Target, the S4 RNA-binding domain of Nitrobacter winogradskyi tyrosine--tRNA ligase: AGVLALFVKAGLVASNGEARRQIKGGGLRVNDVAVADDKMVLTPDHLTPEGVIKLSMGKKRHVLLRPA

Starting antibody Fv: VH: EVQLEESGPELVRPGTSVKISCKASGYTFTDYMIGWVKQRPGHGFEWIGDIIIGLGFVTNNEKFRGKAILTADTSSSTAYMQLSSLTSEDSAVYFCARRDTDTGALDYWGQGTSVTVSS VL: DIVLTQAAFSNPVTLGASASISCRSSKSLSDDDSPPRLYWYLQKPGQSPQLLIYQASNRYSGAPDRFSGSGSGTDFTLRISRVEAEDVGVYYCAQGNEFPVTFGGGTKLEIK

In silico complex, binder last:
């Protein structure tokens, strides 16, 4: 899944535009690594050993996603 | 008109499992999350988790990880929650609700499913 | 986890008067970049909850215009002007600033 859609659908940002602005400011992280490319695609290789993908918006908002 | 219709009440024995359904209508199912909330009389509400319908991910309250498994079937516009290893602590009313991803609000709620776990 | 504290009962009000219900957060919900993710729900007797206020101060379009929300930081208030008999029920605040999502314990509206 594309990184913009994932952050929007997870409720961490309101729109793709907000997601892009946050990426430019270093505000979005996947598994604690800042997202640099708004075309990043998440794959099964992004799952941690615990079976999750951690999304962060800023310092305080984090969500752990598991495959359904 | 947006509606969420939950499955009917359950009377079950300890140690068993139950699966609650939540059928959505009146909107594009894949555009919203479905959240699940537990209400016990006198104990208020506890958030269980959300399922992100269009992308196939869930986010859980860690308190309920392992207890509640959230799934969905997009072809029938139905979300499900399976509760396992039931104990008396699981006796409650369980609500599904649609979460607006822009606001984060639970804007439409199902009617609630009563689960009673008795020995 | 963020704890939201509400008194179990409102100050009693007469029909037509105004009421206020408070919600206090154990941690500030203020954020430089977005509104507080603080919500108000009403559960009328025998019914499912219904959304009244989102993001602290925005009235949900399905809620009567006599409901308003205010507050920031740790202190939030739901105000009901011209209380009607149909407003009887339990009012819950909830927050989405941090996971897990949490709810206040609920405040029952009392009418004299």
């Amino acid at each position: 899944a594309g990184v913009l859609a994932l952050f929007v659908k997870a409720g961490l940002v309101a729109s793709n535009g907000e997601a892009r602005r946050q990426i430019k400011g270093g505000g979005l992280r996947v598994n604690d690594v800042a997202v640099a490319d708004d075309k990043m695609v998440l794959t099964p290789d992004h799952l941690t050993p615990e079976g999750v993908i951690k999304l962060s918006m800023g310092k305080k908002r984090h969500v752990l996603l598991r495959p359904a | 008109e947006v509606q969420l219709e939950e499955s009917g009440p359950e009377l079950v024995r300890p140690g068993t499992s139950v699966k609650i359904s939540c059928k959505a209508s009146g909107y594009t199912f894949t555009d919203y999350m479905i959240g699940w909330v537990k209400q016990r009389p006198g104990h208020g509400f506890e958030w269980i988790g959300d399922i992100i319908i269009g992308l196939g991910f869930v986010t859980n309250n860690e308190k309920f990880r392992g207890k509640a498994i959230l799934t969905a079937d997009t072809s029938s516009s139905t979300a499900y929650m399976q509760l396992s290893s039931l104990t008396s602590e699981d006796s409650a009313v369980y609500f599904c609700a649609r979460r607006d991803t822009d606001t984060g609000a639970l804007d439409y709620w199902g009617q609630g499913t009563s689960v009673t776990v008795s020995s | 986890d963020i704890v939201l504290t509400q008194a179990a009962f409102s100050n009693p009000v007469t029909l037509g008067a105004s009421a206020s219900i408070s919600c206090r957060s154990s941690k500030s919900l203020s954020d430089d970049d977005s509104p507080p993710r603080l919500y108000w729900y009403l559960q009328k007797p025998g019914q499912s909850p219904q959304l009244l206020i989102y993001q602290a101060s925005n009235r949900y379009s399905g809620a009567p215009d006599r409901f308003s929300g205010s507050g920031s930081g740790t202190d939030f208030t739901l105000r009901i002007s011209r209380v009607e008999a149909e407003d009887v029920g339990v009012y819950y605040c909830a927050q989405g600033n941090e996971f897990p999502v949490t709810f206040g314990g609920g405040t029952k509206l009392e009418i004299k």

The site combines a helical patch (Leu6, Lys9, Ala10) with strand residues (Ile53 and Arg61 through Pro67) and the terminal Ala68, and the antibody meets it mostly through CDR-H2. Binder residues carry HC or LC for the heavy or light chain, numbered sequentially along each, and unprefixed residues belong to the target. All structures here are computer models, and the binding effects are predicted from them, not measured.

Step 1 is HC T59I in CDR-H2, where threonine touches Val63 and hydrogen-bonds to the Leu64 backbone. It outperforms the start in silico and becomes the best design so far. Isoleucine gives up that bond but contacts Ala10, Val63 and Leu65, a nonpolar patch that probably prefers a hydrocarbon side chain. HC Asn60 also gains a hydrogen bond to Arg66.

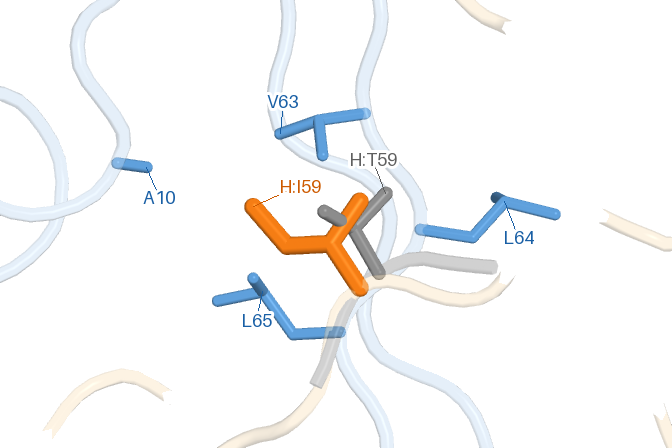
HC T59I near Ala10, Val63, Leu64 and Leu65, with the old side chain gray, the new one orange and target residues blue. In every panel, a dashed line is a polar contact in that particular model; a bond that most other predictions lack is treated as absent in the text.

Step 2 combines HC D31R, F57A and T101E with LC R37I. HC Asp31 and Thr101 contact Lys9, HC Phe57 lies against Leu6, Ile53 and Leu65, and LC Arg37 reaches Gly11 and Arg61. The set is predicted to be severely damaging and is dropped. No reliable binding mode emerges, though losing the phenyl ring is one plausible cause.

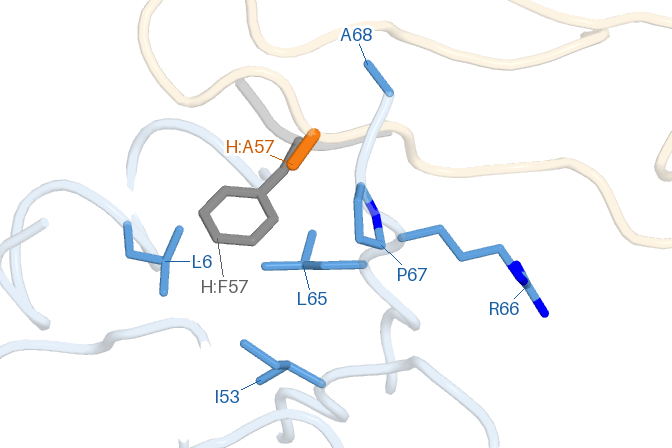
HC F57A near Leu6, Ile53 and Leu65.

Step 3 tries HC V58Y, where valine pairs backbones with Arg66 and touches Ala68. It underperforms in silico, so valine stays. Tyrosine keeps the pairing and adds contact with Arg66 and Pro67. Shifts elsewhere, including a lost bond from LC Arg37 to Gly11, offer no clear explanation.

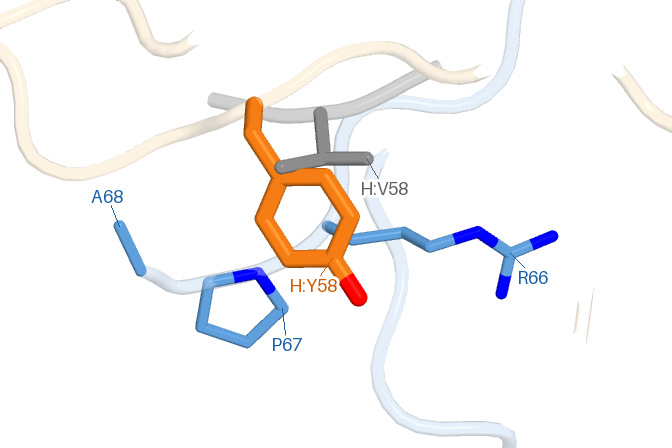
HC V58Y beside Arg66, Pro67 and Ala68.

In step 4, HC I51Y replaces a residue that only grazes Ala68. The substitution is predicted to be tolerated, without a gain, and is not kept. Tyrosine meets Ala68 more fully, but this peripheral contact seems to matter little.

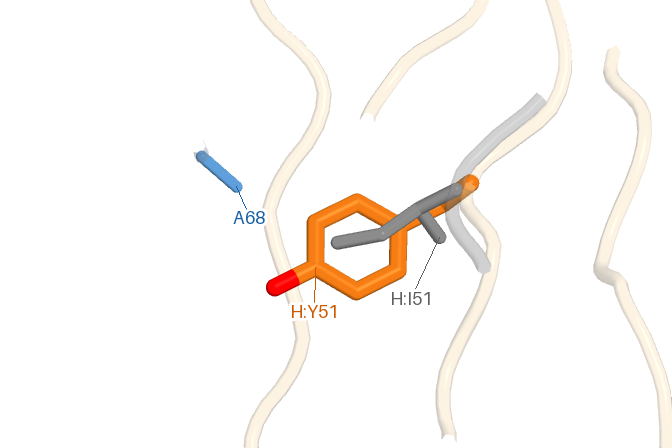
HC I51Y beside Ala68.

Step 5 makes HC M33K in CDR-H1, where methionine hardly reaches Lys9. This is predicted to stabilize the complex and is carried forward. The new lysine lies along Lys9 and hydrogen-bonds to its backbone. An amine donating to a carbonyl likely outweighs the cost of bringing like charges together.

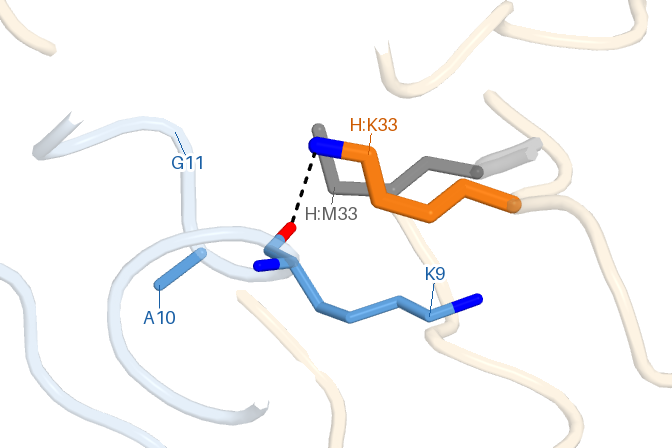
HC M33K near Lys9, Ala10 and Gly11.

Step 6 brings HC I52Y, L55I and F57R together with LC N97H. HC Ile52 touches Lys9, HC Leu55 touches Leu6 and Lys9, HC Phe57 covers the patch around Leu65, and LC Asn97 bonds through its backbone to Arg61. The variant badly underperforms in silico and is discarded. Its placement is uncertain, and a charged arginine on nonpolar surface is only one suspect.

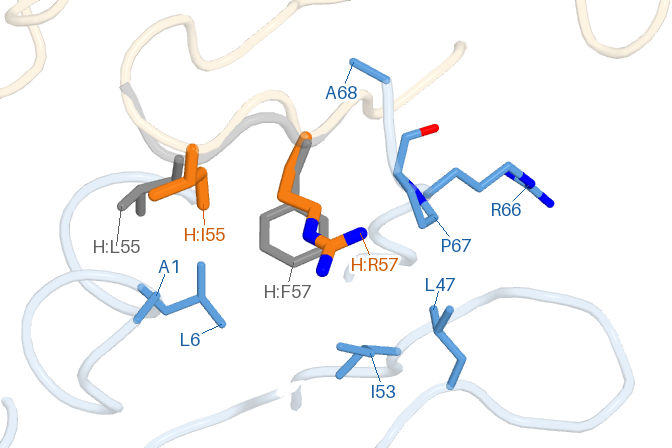
HC F57R and L55I, laid onto the earlier design's pose, near Leu6, Ile53 and Arg66.

Step 7 tests HC I52L, L55M and I59L with LC F99Y, at positions touching Leu6, Lys9, Ala10, Val63 and Leu65. Together they are predicted to destabilize the complex strongly, and none is kept. HC Leu59 loses Ala10, while HC Leu52 gains it, HC Met55 adds Ala5, and LC Tyr99 bonds to the Ala10 backbone. Shape may matter even among similar side chains, but these contacts do not explain so large a drop.

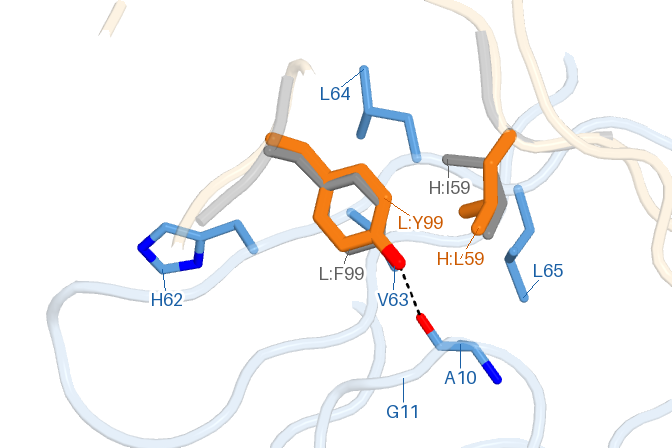
HC I59L and LC F99Y near Ala10, Val63 and Leu65.

Step 8 is HC L55H alone, replacing the leucine against Leu6 and Lys9. It is predicted to be damaging, so leucine remains. Histidine keeps those neighbors and reaches Ala1, while HC Phe57 loses Pro67. A flat, polar ring probably fits this helix face less well.

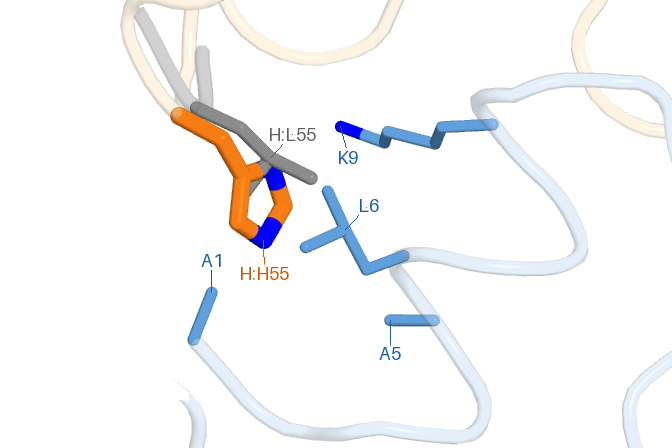
HC L55H near Ala1, Ala5, Leu6 and Lys9.

Step 9 groups HC L55M and V58P with LC S34D and R37G. The HC residues contact the helix and the Arg66 backbone respectively, LC Ser34 brushes Glu18, and LC Arg37 sits near Arg61. The prediction is heavy destabilization, and the set is rejected. No dependable structure results. Proline lacks a backbone NH and could break the pairing with Arg66, although its effect is not isolated.

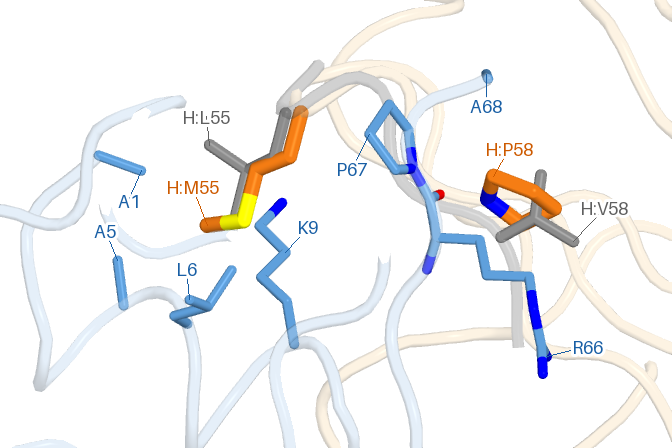
HC L55M and V58P, laid onto the earlier design's pose, near Leu6, Lys9 and Arg66.

Step 10, HC F57L, replaces the ring spanning Leu6, Ile53, Leu65, Arg66 and Pro67. It performs about equally in silico, and phenylalanine is retained. Leucine holds only Leu65, which suggests that covering this nonpolar residue does much of the job.

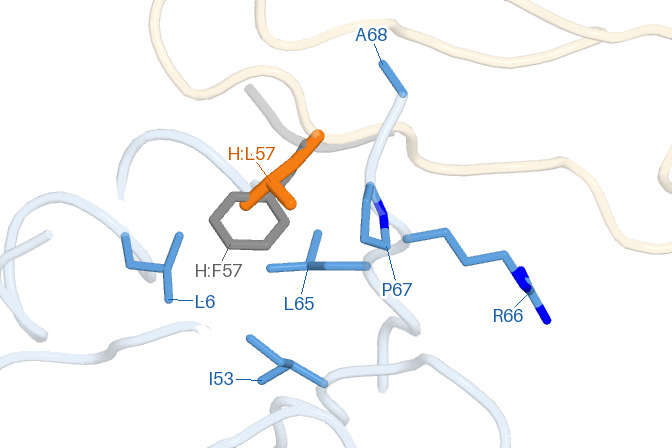
HC F57L near Leu6, Ile53, Leu65 and Pro67.

Step 11, LC F99G, removes a CDR-L3 side chain resting on Val63. The change is predicted to be tolerated but is not adopted. Glycine makes no lasting contact, and LC Arg37 regains its bond to Gly11. The ring appears dispensable, perhaps because HC Ile59 also covers Val63.

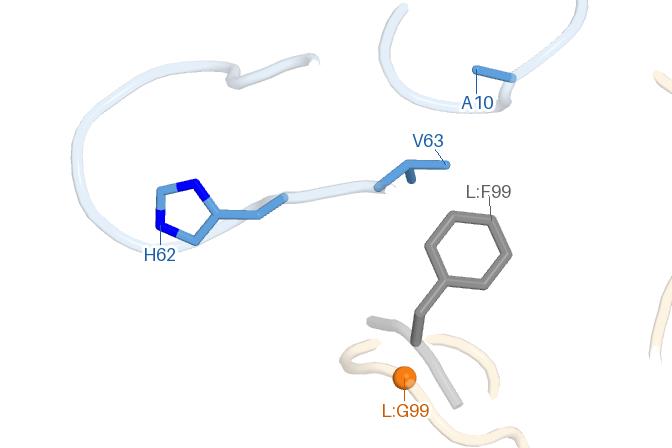
LC F99G near Ala10, His62 and Val63.

Step 12 joins HC D31S, K33Y and V58T with LC R37Y. HC Asp31 and Lys33 hydrogen-bond to Lys9, HC Val58 pairs with Arg66, and LC Arg37 neighbors Arg61. This variant falls far behind the best design so far in silico and is set aside. The model cannot place it with confidence, so losing the HC Lys33 bond is only a possible reason.

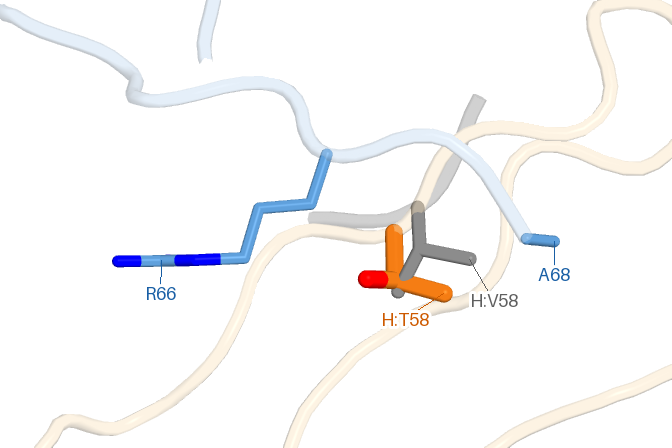
HC V58T beside Arg66 and Ala68.

Step 13 makes HC F57S, again replacing the ring over Leu6, Ile53 and Leu65. It is predicted to be very damaging and is not kept. Serine merely skims Arg66 and Ala68. Since leucine is tolerated here, the likely requirement is nonpolar bulk rather than aromaticity.

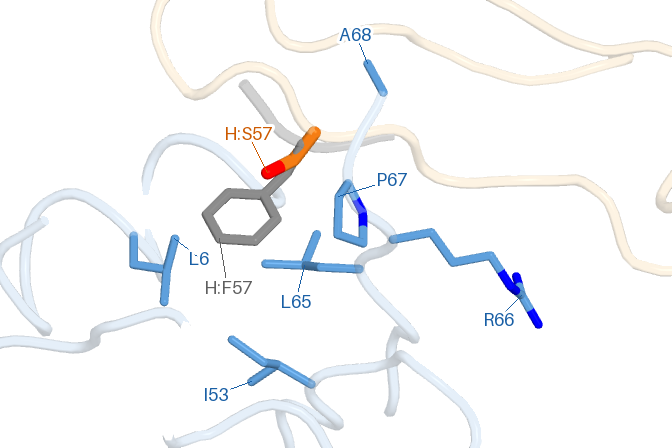
HC F57S near Leu6, Ile53, Leu65, Arg66 and Ala68.

Step 14, HC I59T, restores the original residue where isoleucine contacts Ala10, Val63 and Leu65. It underperforms by a wide margin in silico, so isoleucine stays. Threonine retains only Val63, supporting the idea that this patch needs nonpolar coverage.

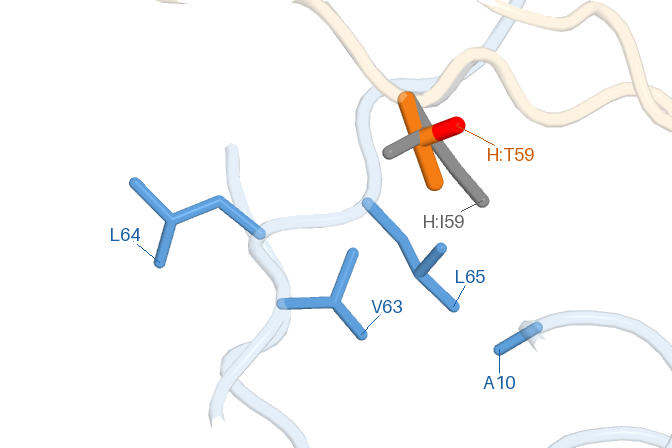
HC I59T near Ala10, Val63, Leu64 and Leu65.

Step 15 introduces HC T101D in CDR-H3, where threonine touches Val8 and Lys9. It is predicted to be advantageous and joins the best design so far. Aspartate loses Val8 but forms a salt bridge with Lys9, and that charge pairing probably accounts for the gain.

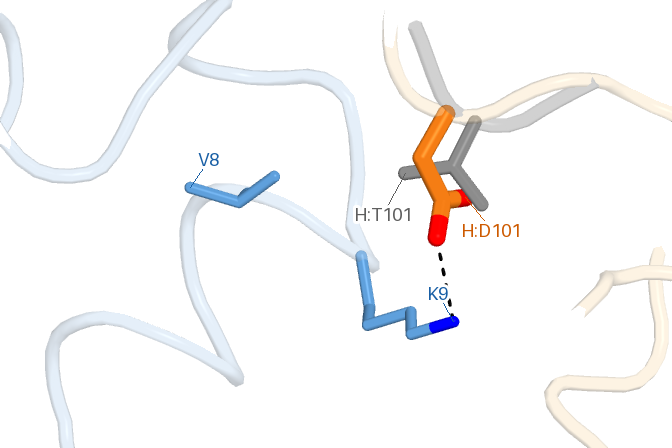
HC T101D beside Val8 and Lys9.

Step 16 combines HC F57Y and V58W with LC D31F and F99V. HC Phe57 covers the Leu65 patch, HC Val58 meets Arg66 and Ala68, LC Asp31 has no stable contact, and LC Phe99 touches Val63. The set is predicted to stabilize the complex, and all four substitutions are carried forward. HC Tyr57 keeps the patch covered, while HC Trp58 preserves the backbone pairing, lies against Arg66 and bonds to the Pro67 backbone. LC Phe31 meets Arg61, and LC Val99 retains Val63. Aromatic rings against arginines may help, but no substitution can be credited alone, and tyrosine at HC 58 underperformed earlier.

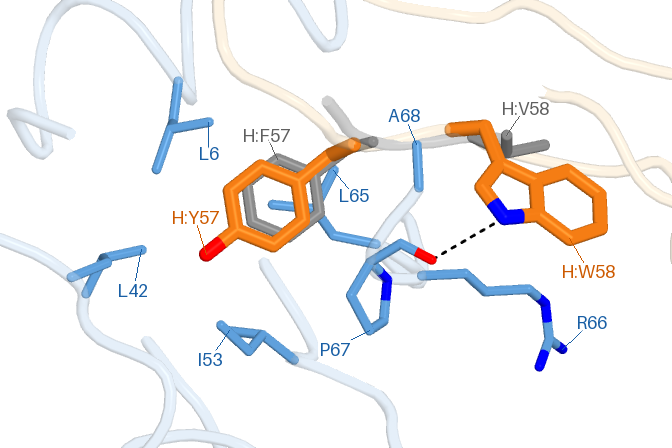
HC F57Y and V58W near Leu6, Ile53, Leu65, Arg66 and Pro67.

Step 17 is HC L55S, at a leucine now touching Ala5, Leu6 and Lys9. A large destabilization is predicted, and leucine is kept. Serine scarcely reaches Leu6, and HC Asp101 loses some contact with Lys9. As with histidine, a polar residue seems a poor cover for this helix face.

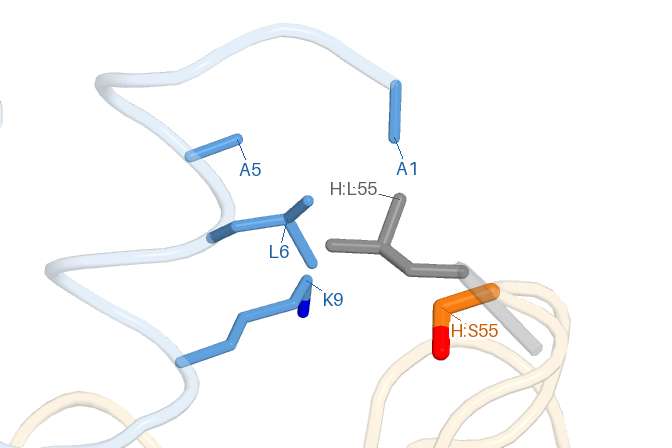
HC L55S near Ala5, Leu6 and Lys9.

Step 18 tries HC G56I and Y57L with LC R37L and V99I. HC Gly56 pairs backbones with Ala68, HC Tyr57 covers the Leu65 patch, LC Arg37 bonds to the Gly11 backbone, and LC Val99 touches Val63. The combination is predicted to be highly damaging and is dropped. The Ala68 pairing and Val63 contact survive, but HC Leu57 sits loosely, the Gly11 bond disappears, and LC Phe31 leaves Arg61. Leucine at HC 57 was tolerated before, so the other substitutions or the changed context probably contribute.

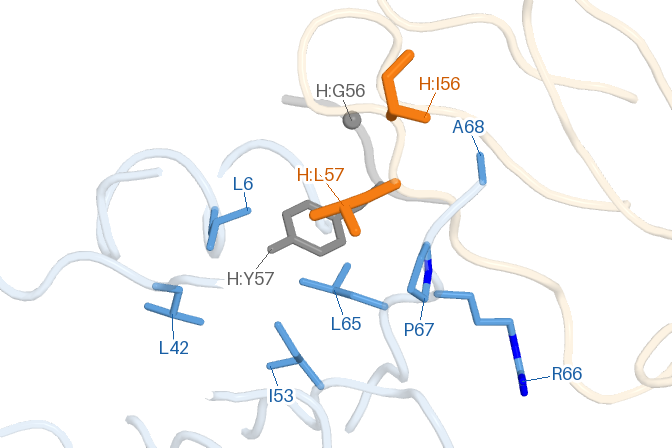
HC Y57L and G56I near Leu6, Leu65, Pro67 and Ala68.

The overall best is the step 16 design, which far outperforms the start in silico and has a confidently modelled interface. It carries HC M33K, F57Y, V58W, T59I and T101D with LC D31F and F99V.

Final sequence: VH: EVQLEESGPELVRPGTSVKISCKASGYTFTDYKIGWVKQRPGHGFEWIGDIIIGLGYWINNEKFRGKAILTADTSSSTAYMQLSSLTSEDSAVYFCARRDDDTGALDYWGQGTSVTVSS VL: DIVLTQAAFSNPVTLGASASISCRSSKSLSFDDSPPRLYWYLQKPGQSPQLLIYQASNRYSGAPDRFSGSGSGTDFTLRISRVEAEDVGVYYCAQGNEVPVTFGGGTKLEIK

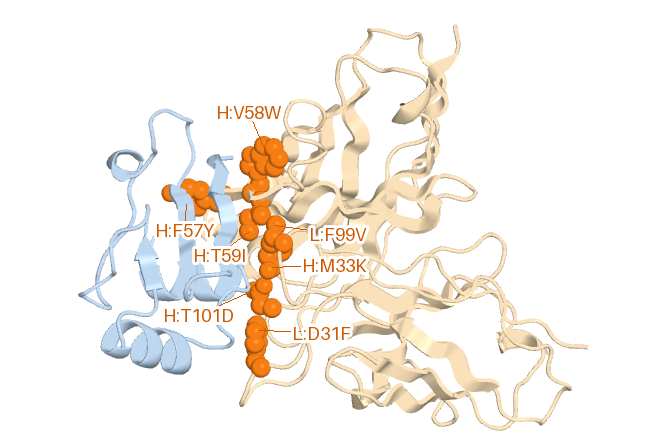
The final complex, with the target pale blue, the binder pale orange and side chains that differ from the start as orange spheres.

The predictions favor a nonpolar CDR-H2 surface: leucine at HC 55 against the helix, a bulky hydrophobic or aromatic residue at HC 57 over Leu65, and isoleucine at HC 59 across Ala10, Val63 and Leu65. The favored designs keep the backbone pairing of HC 56 with Ala68 and HC 58 with Arg66. Around Lys9, the models prefer lysine at HC 33 to bond to the backbone and aspartate at HC 101 to pair with the charge. Tryptophan at HC 58 and phenylalanine at LC 31 are supported only as part of a group, while HC 51 and LC 99 look permissive.

The predictions argue against small polar residues at HC 55, 57 or 59, histidine at HC 55 and tyrosine at HC 58, and against assuming that extra contacts alone make a better design.